Sequence variants of a nanobody against 6-phosphogluconolactonase

The target is 6-phosphogluconolactonase from Alphaproteobacteria: MRCSPPTVTLGTAKRKKFKMNNIRVIKKDSRDALLTTLLADIMAGLSNAVATRDQASMLLSGGTSPGALYQMMAQQEFDWDKVWFGLSDERWVAPDHADSNEKLVHDTLLRQKAAAAHFIGLKSLEEDIVKGADLSNHALEDLPSPYDITLLGMGLDGHTASLFPDSPDTPAALAADALSLCHPIRRGAGETPRISMTRNALLNSGEIKLLIYGDEKWAVFEQARQQISNHQPVSHILNQTQTPVTLYWAP

The starting nanobody, numbered sequentially along its chain, is: QWQLVESGGGLVQAGGSLRLSCTASGFAVRRYAMGWYRQTAGNEREWVAFILGRGKTIYADSVKGRFTISRDNAKNTVYLQMNSLKPEDTAVYYCATPSGPGGTGRTYEDYWGQGTPVTVSS

Every structure and outcome below comes from computational prediction, not from measurement.

The first design changes binder Gly53 to His in CDR2, and it scores below the starting sequence, which remains the reference. Histidine keeps glycine's backbone hydrogen bond to target Asp142 and adds packing against target Trp84, Ile120 and Asp142. The added contacts do not explain the loss, though a polar ring may suit this partly hydrophobic patch poorly.

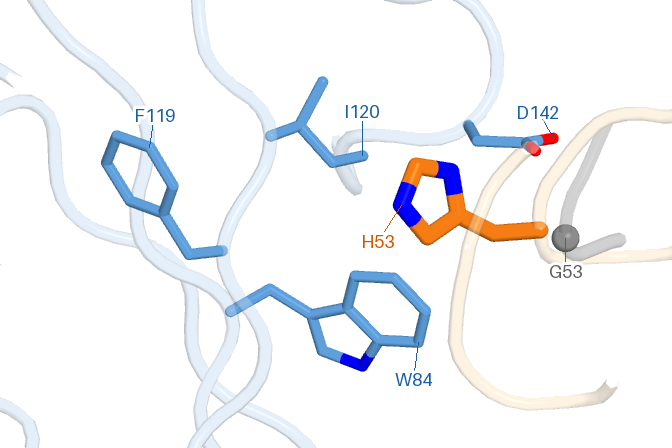
Gly53 to His, with the old residue in gray, the new in orange, and target Trp84, Phe119, Ile120 and Asp142 in blue. Throughout, dashed lines are the polar contacts of just the one model drawn; the description keeps to bonds found in a majority of the models.

Mutating Gly102 to Lys in CDR3 leaves predicted binding about the same. Glycine's backbone hydrogen bond to target His106 gives way to packing against that residue and a salt bridge with target Glu102. The exchange appears even, and the reference keeps glycine.

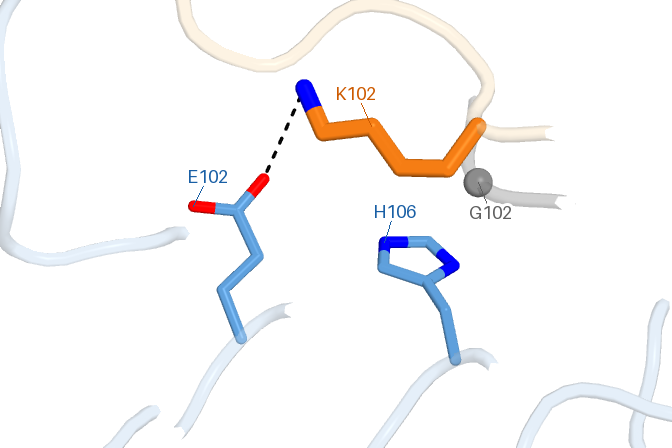
Gly102 to Lys, beside target Glu102 and His106.

Next door, Gly103 to Lys brings a predicted loss. Glycine only grazes target His106, and lysine finds no lasting partner. The contacts say little here, but the loop may need glycine's conformational freedom.

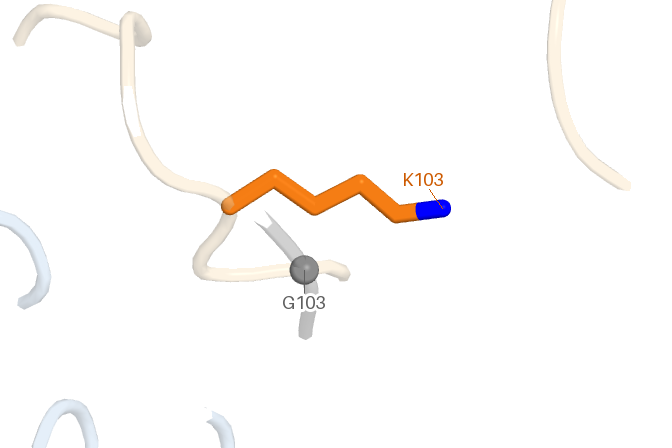
Gly103 to Lys, with no target residue near enough to draw.

Gly102 to Gln scores level with the reference and is not kept. Glutamine rests against target His106 in place of the backbone hydrogen bond. Elsewhere, binder Tyr37 gains a hydrogen bond to target Glu126, while binder Tyr108 loses its packing with target Pro95.

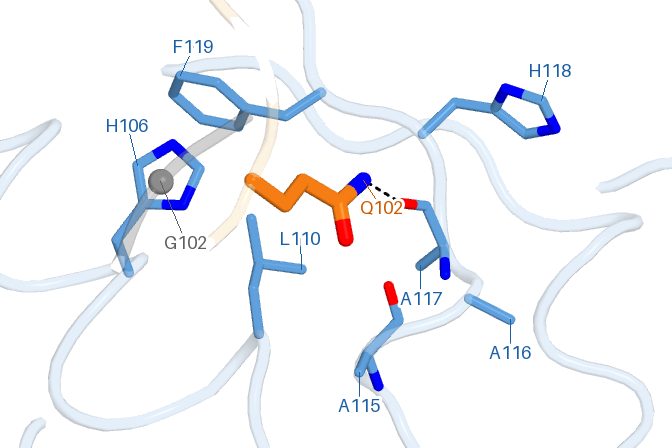
Gly102 to Gln, near target His106, Leu110, His118 and Phe119.

Changing Pro98 to Trp in CDR3 gives a large predicted gain. Proline lies against target Leu125, whereas tryptophan reaches target loop residues Lys123 and Ser124 and helix residues Leu135, Ser136 and Ala139. The broad indole ring probably fills space between loop and helix that proline leaves empty. This design becomes the reference.

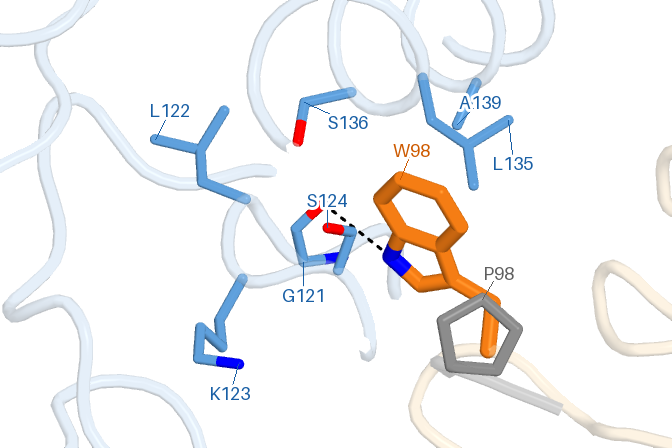
Pro98 to Trp, among target Lys123, Ser124, Leu135, Ser136 and Ala139.

With Tyr111 to Phe in CDR3, the modelled interaction is essentially unchanged, and tyrosine stays. Either ring sits against target Pro95 and Leu125, suggesting that the hydroxyl matters little in this background. Binder Arg106 picks up a salt bridge with target Glu102, and binder Tyr108 stops packing against target Leu125.

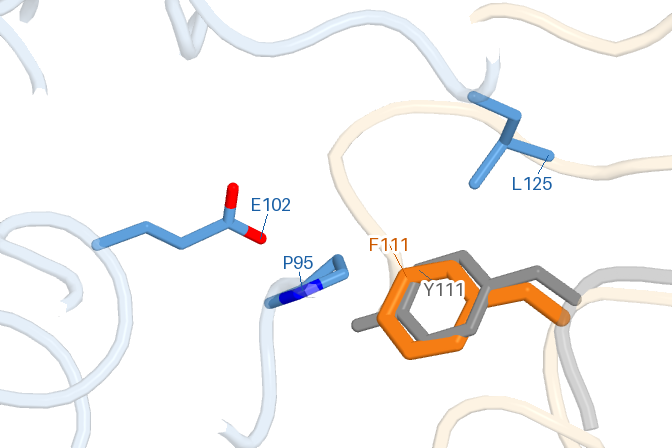
Tyr111 to Phe, with target Pro95, Glu102 and Leu125.

The design carrying Phe50 to Glu in CDR2 is predicted to bind far worse. Phenylalanine makes a hydrophobic contact with target Leu135. With glutamate, the nanobody cannot be placed reliably on the target, so its contacts are unknown. A likely cause is the cost of burying a charge against leucine while giving up the aromatic ring.

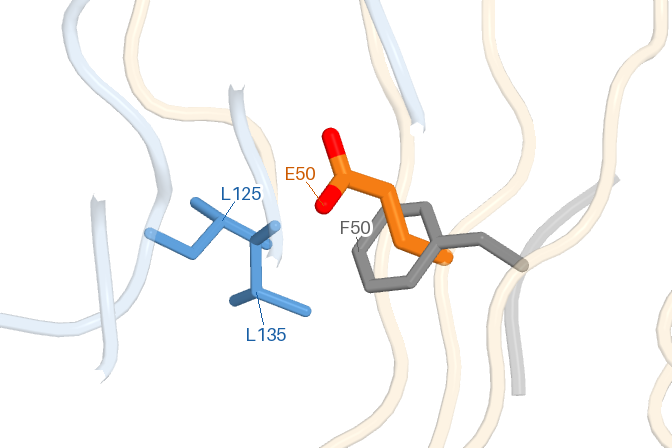
Phe50 to Glu, with target Leu125 and Leu135.

Trp98 to Val underperforms the reference in silico. The spread of contacts across target Lys123, Ser124, Leu135, Ser136 and Ala139 shrinks to a glancing touch on target Leu125, and binder Ser99 loses its hydrogen bond to the backbone of target Gly121. Since valine and proline both trail tryptophan, the position seems to need reach as well as nonpolar character.

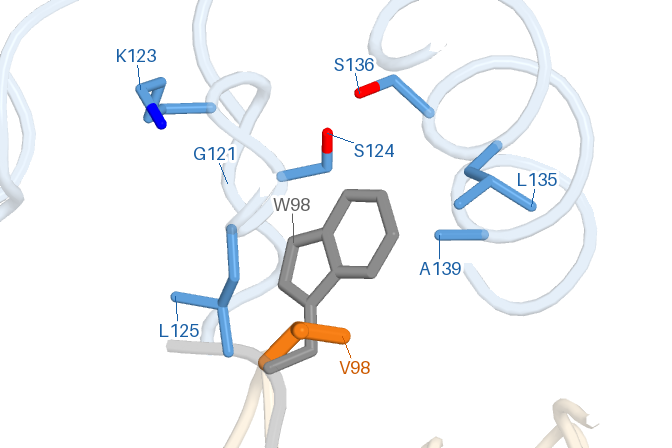
Trp98 to Val, near target Gly121, Ser124, Leu125, Leu135 and Ala139.

On mutating Gly53 to Ile, the modelled interaction gets stronger. Isoleucine preserves the backbone hydrogen bond to target Asp142 and settles against target Trp84 and Asp142. Binder Tyr111 gains a hydrogen bond to target Glu102, while binder Leu52 parts from target Ala139. Histidine reaches the same patch without benefit, so a nonpolar side chain is plausibly the better match, although histidine is tested without binder Trp98. Ile53 joins Trp98 in the reference.

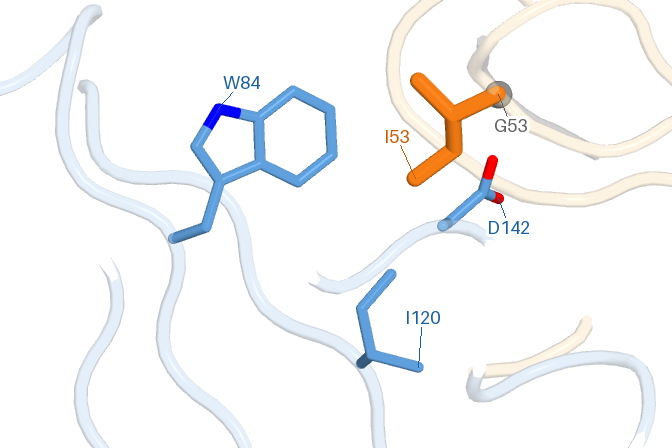
Gly53 to Ile, with target Trp84, Ile120 and Asp142.

Tyr108 to Leu in CDR3 makes no clear difference to predicted binding. Tyrosine contacts target Ala94, Pro95 and Leu125 and hydrogen bonds to the backbone of that leucine. The replacement retains the packing with Ala94 and Pro95, and its own backbone bonds to target Asp96. The reference stands.

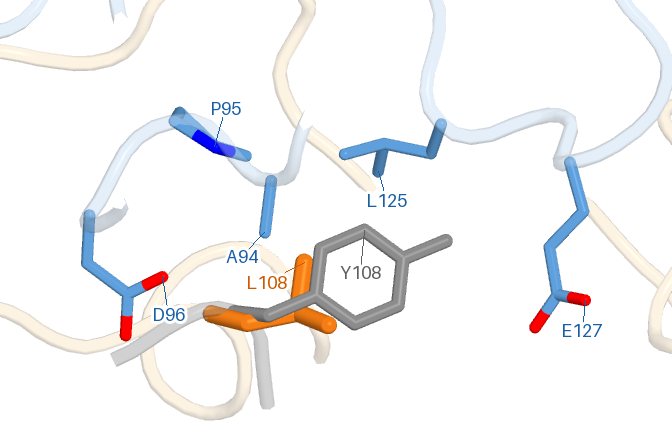
Tyr108 to Leu, beside target Ala94, Pro95, Asp96 and Leu125.

Tyr108 to Gly also scores on a par with the reference. All of tyrosine's side-chain contacts disappear, and glycine offers only a backbone hydrogen bond to target Asp96. Tyrosine is retained, but it apparently contributes less than its contacts suggest.

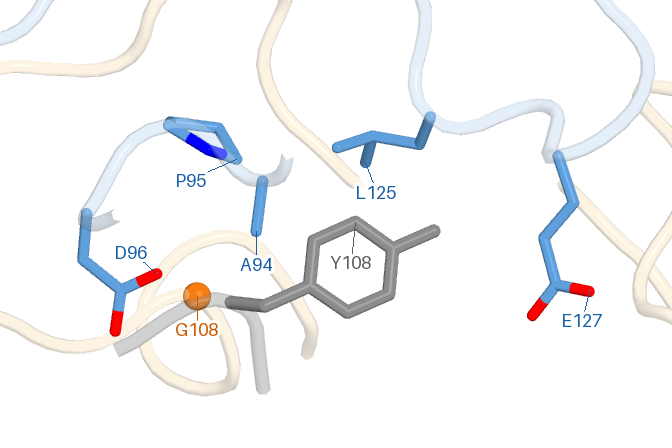
Tyr108 to Gly, beside target Ala94, Pro95, Asp96 and Leu125.

At the base of CDR3, Ala96 to Thr is neutral in silico and is not carried forward. Threonine turns a marginal contact with target Leu125 into closer packing. New hydrogen bonds link binder Tyr37 to target Glu126 and the backbone of binder Gly100 to target His106. Why these additions bring no gain is unclear.

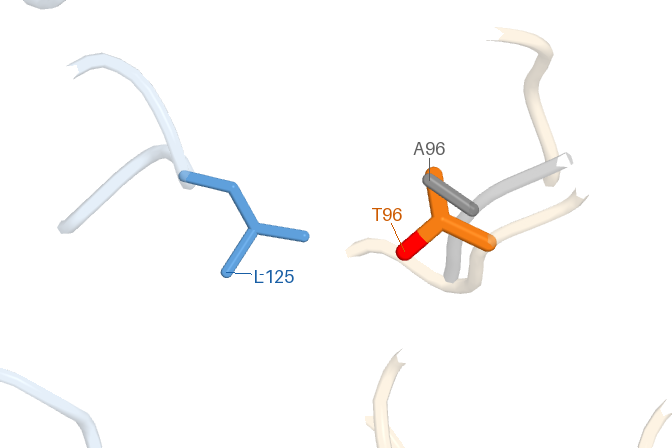
Ala96 to Thr, next to target Leu125.

Mutating Ser99 to Arg in CDR3 weakens the modelled interaction. Serine lies against target Phe119 and hydrogen bonds to the backbone of target Gly121. Arginine instead leans on Gly121 and forms a salt bridge with target Glu102. Packing is also lost between binder Leu52 and target Asp142, and between binder Trp98 and target Lys123. The long side chain may disturb the fit more than its salt bridge can repay.

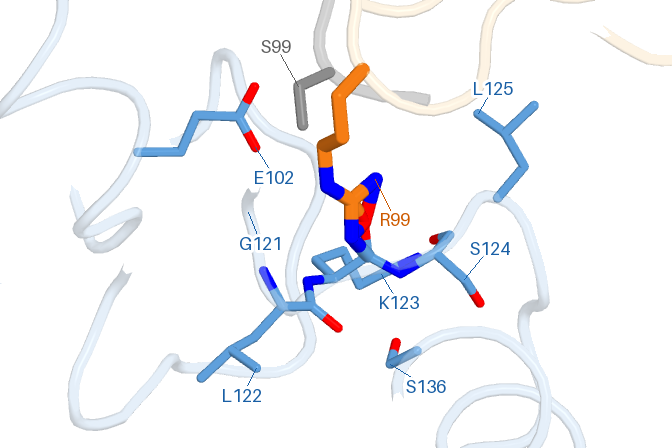
Ser99 to Arg, near target Glu102, Gly121 and Lys123.

Leu52 to Phe in CDR2 outperforms the reference in silico. Leucine contacts target Asp142, while phenylalanine lies on target His138 and Ala139, where its flat ring may cover the helix better. Binder Ile53 now reaches target Ile120, and binder Tyr37 and Lys56 hydrogen bond to target Glu126 and His138, respectively. In exchange, binder Lys56, Trp98 and Ser99 lose their respective packing with target Glu141, Lys123 and Phe119. Phe52 enters the reference.

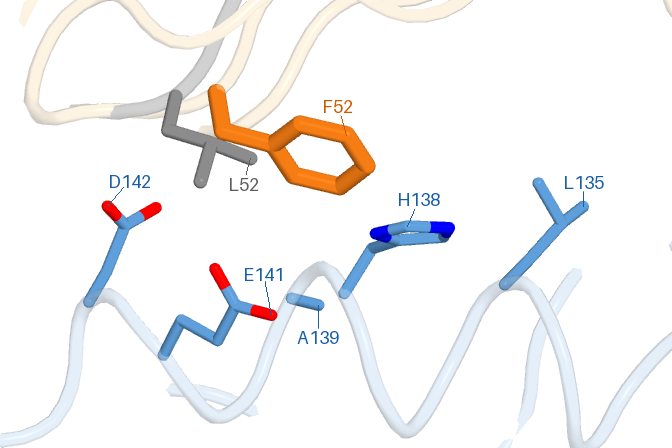
Leu52 to Phe, with target Leu135, His138, Ala139, Glu141 and Asp142.

Pro101 to Tyr in CDR3 is predicted to bind worse. Tyrosine presses against target His106, which proline only brushes, but binder Ser99, Gly103 and Arg106 all lose their hydrogen bonds to that histidine. Proline's rigidity may hold the loop in the shape these bonds require.

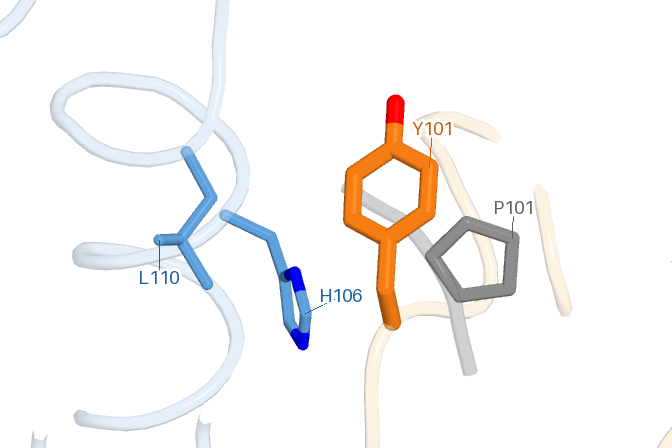
Pro101 to Tyr, with target His106 and Leu110.

Changing Arg54 to Lys in CDR2 yields neither a predicted gain nor a loss, so arginine remains. Both residues touch target Asp142 and hydrogen bond to it through their own backbone. Arginine's additional bond to the Asp142 backbone seems dispensable.

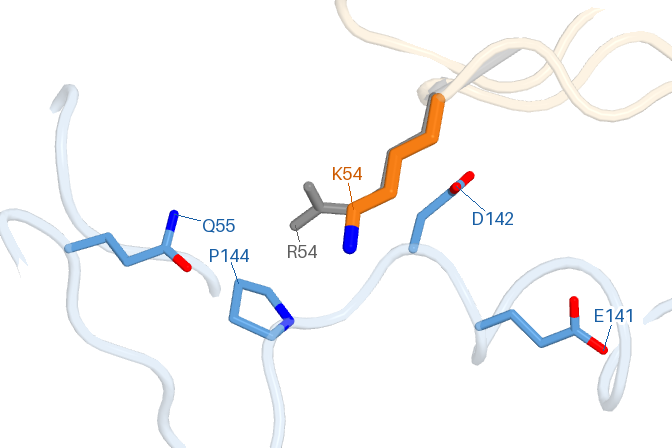
Arg54 to Lys, with target Gln55, Glu141, Asp142 and Pro144.

The best design combines Leu52 to Phe, Gly53 to Ile and Pro98 to Trp. Its interface is modelled with confidence, and it is predicted to bind far better than the start.

Its sequence is: QWQLVESGGGLVQAGGSLRLSCTASGFAVRRYAMGWYRQTAGNEREWVAFIFIRGKTIYADSVKGRFTISRDNAKNTVYLQMNSLKPEDTAVYYCATWSGPGGTGRTYEDYWGQGTPVTVSS

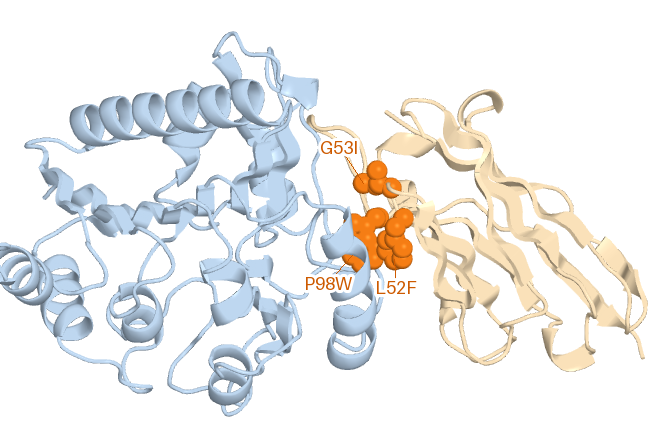
The whole complex, with the target in pale blue, the binder in pale orange, and binder Phe52, Ile53 and Trp98 as orange spheres.

For this target, the predictions favor large nonpolar side chains around its helix from Leu135 to Asp142. Binder position 98 prefers tryptophan, which spans that helix and the neighboring loop, over the smaller proline or valine. In CDR2, the favored residues are phenylalanine at 50 against target Leu135, phenylalanine at 52 over target His138 and Ala139, and isoleucine at 53 against target Trp84 and Ile120. Glutamate at 50 is strongly disfavored, and histidine at 53 is also best avoided.

Near target Glu102 and His106, the predictions favor preserving the hydrogen-bonded CDR3 loop, with a small polar serine at binder position 99, proline at 101 and glycine at 103. The larger replacements tried at these positions all bring predicted losses, even when they add a contact. Binder positions 54, 96, 102, 108 and 111 tolerate the mutations tested without a predicted gain. The modelled advantage lies in fitting nonpolar bulk along the helix around target Ala139 while leaving the binder's polar loop intact.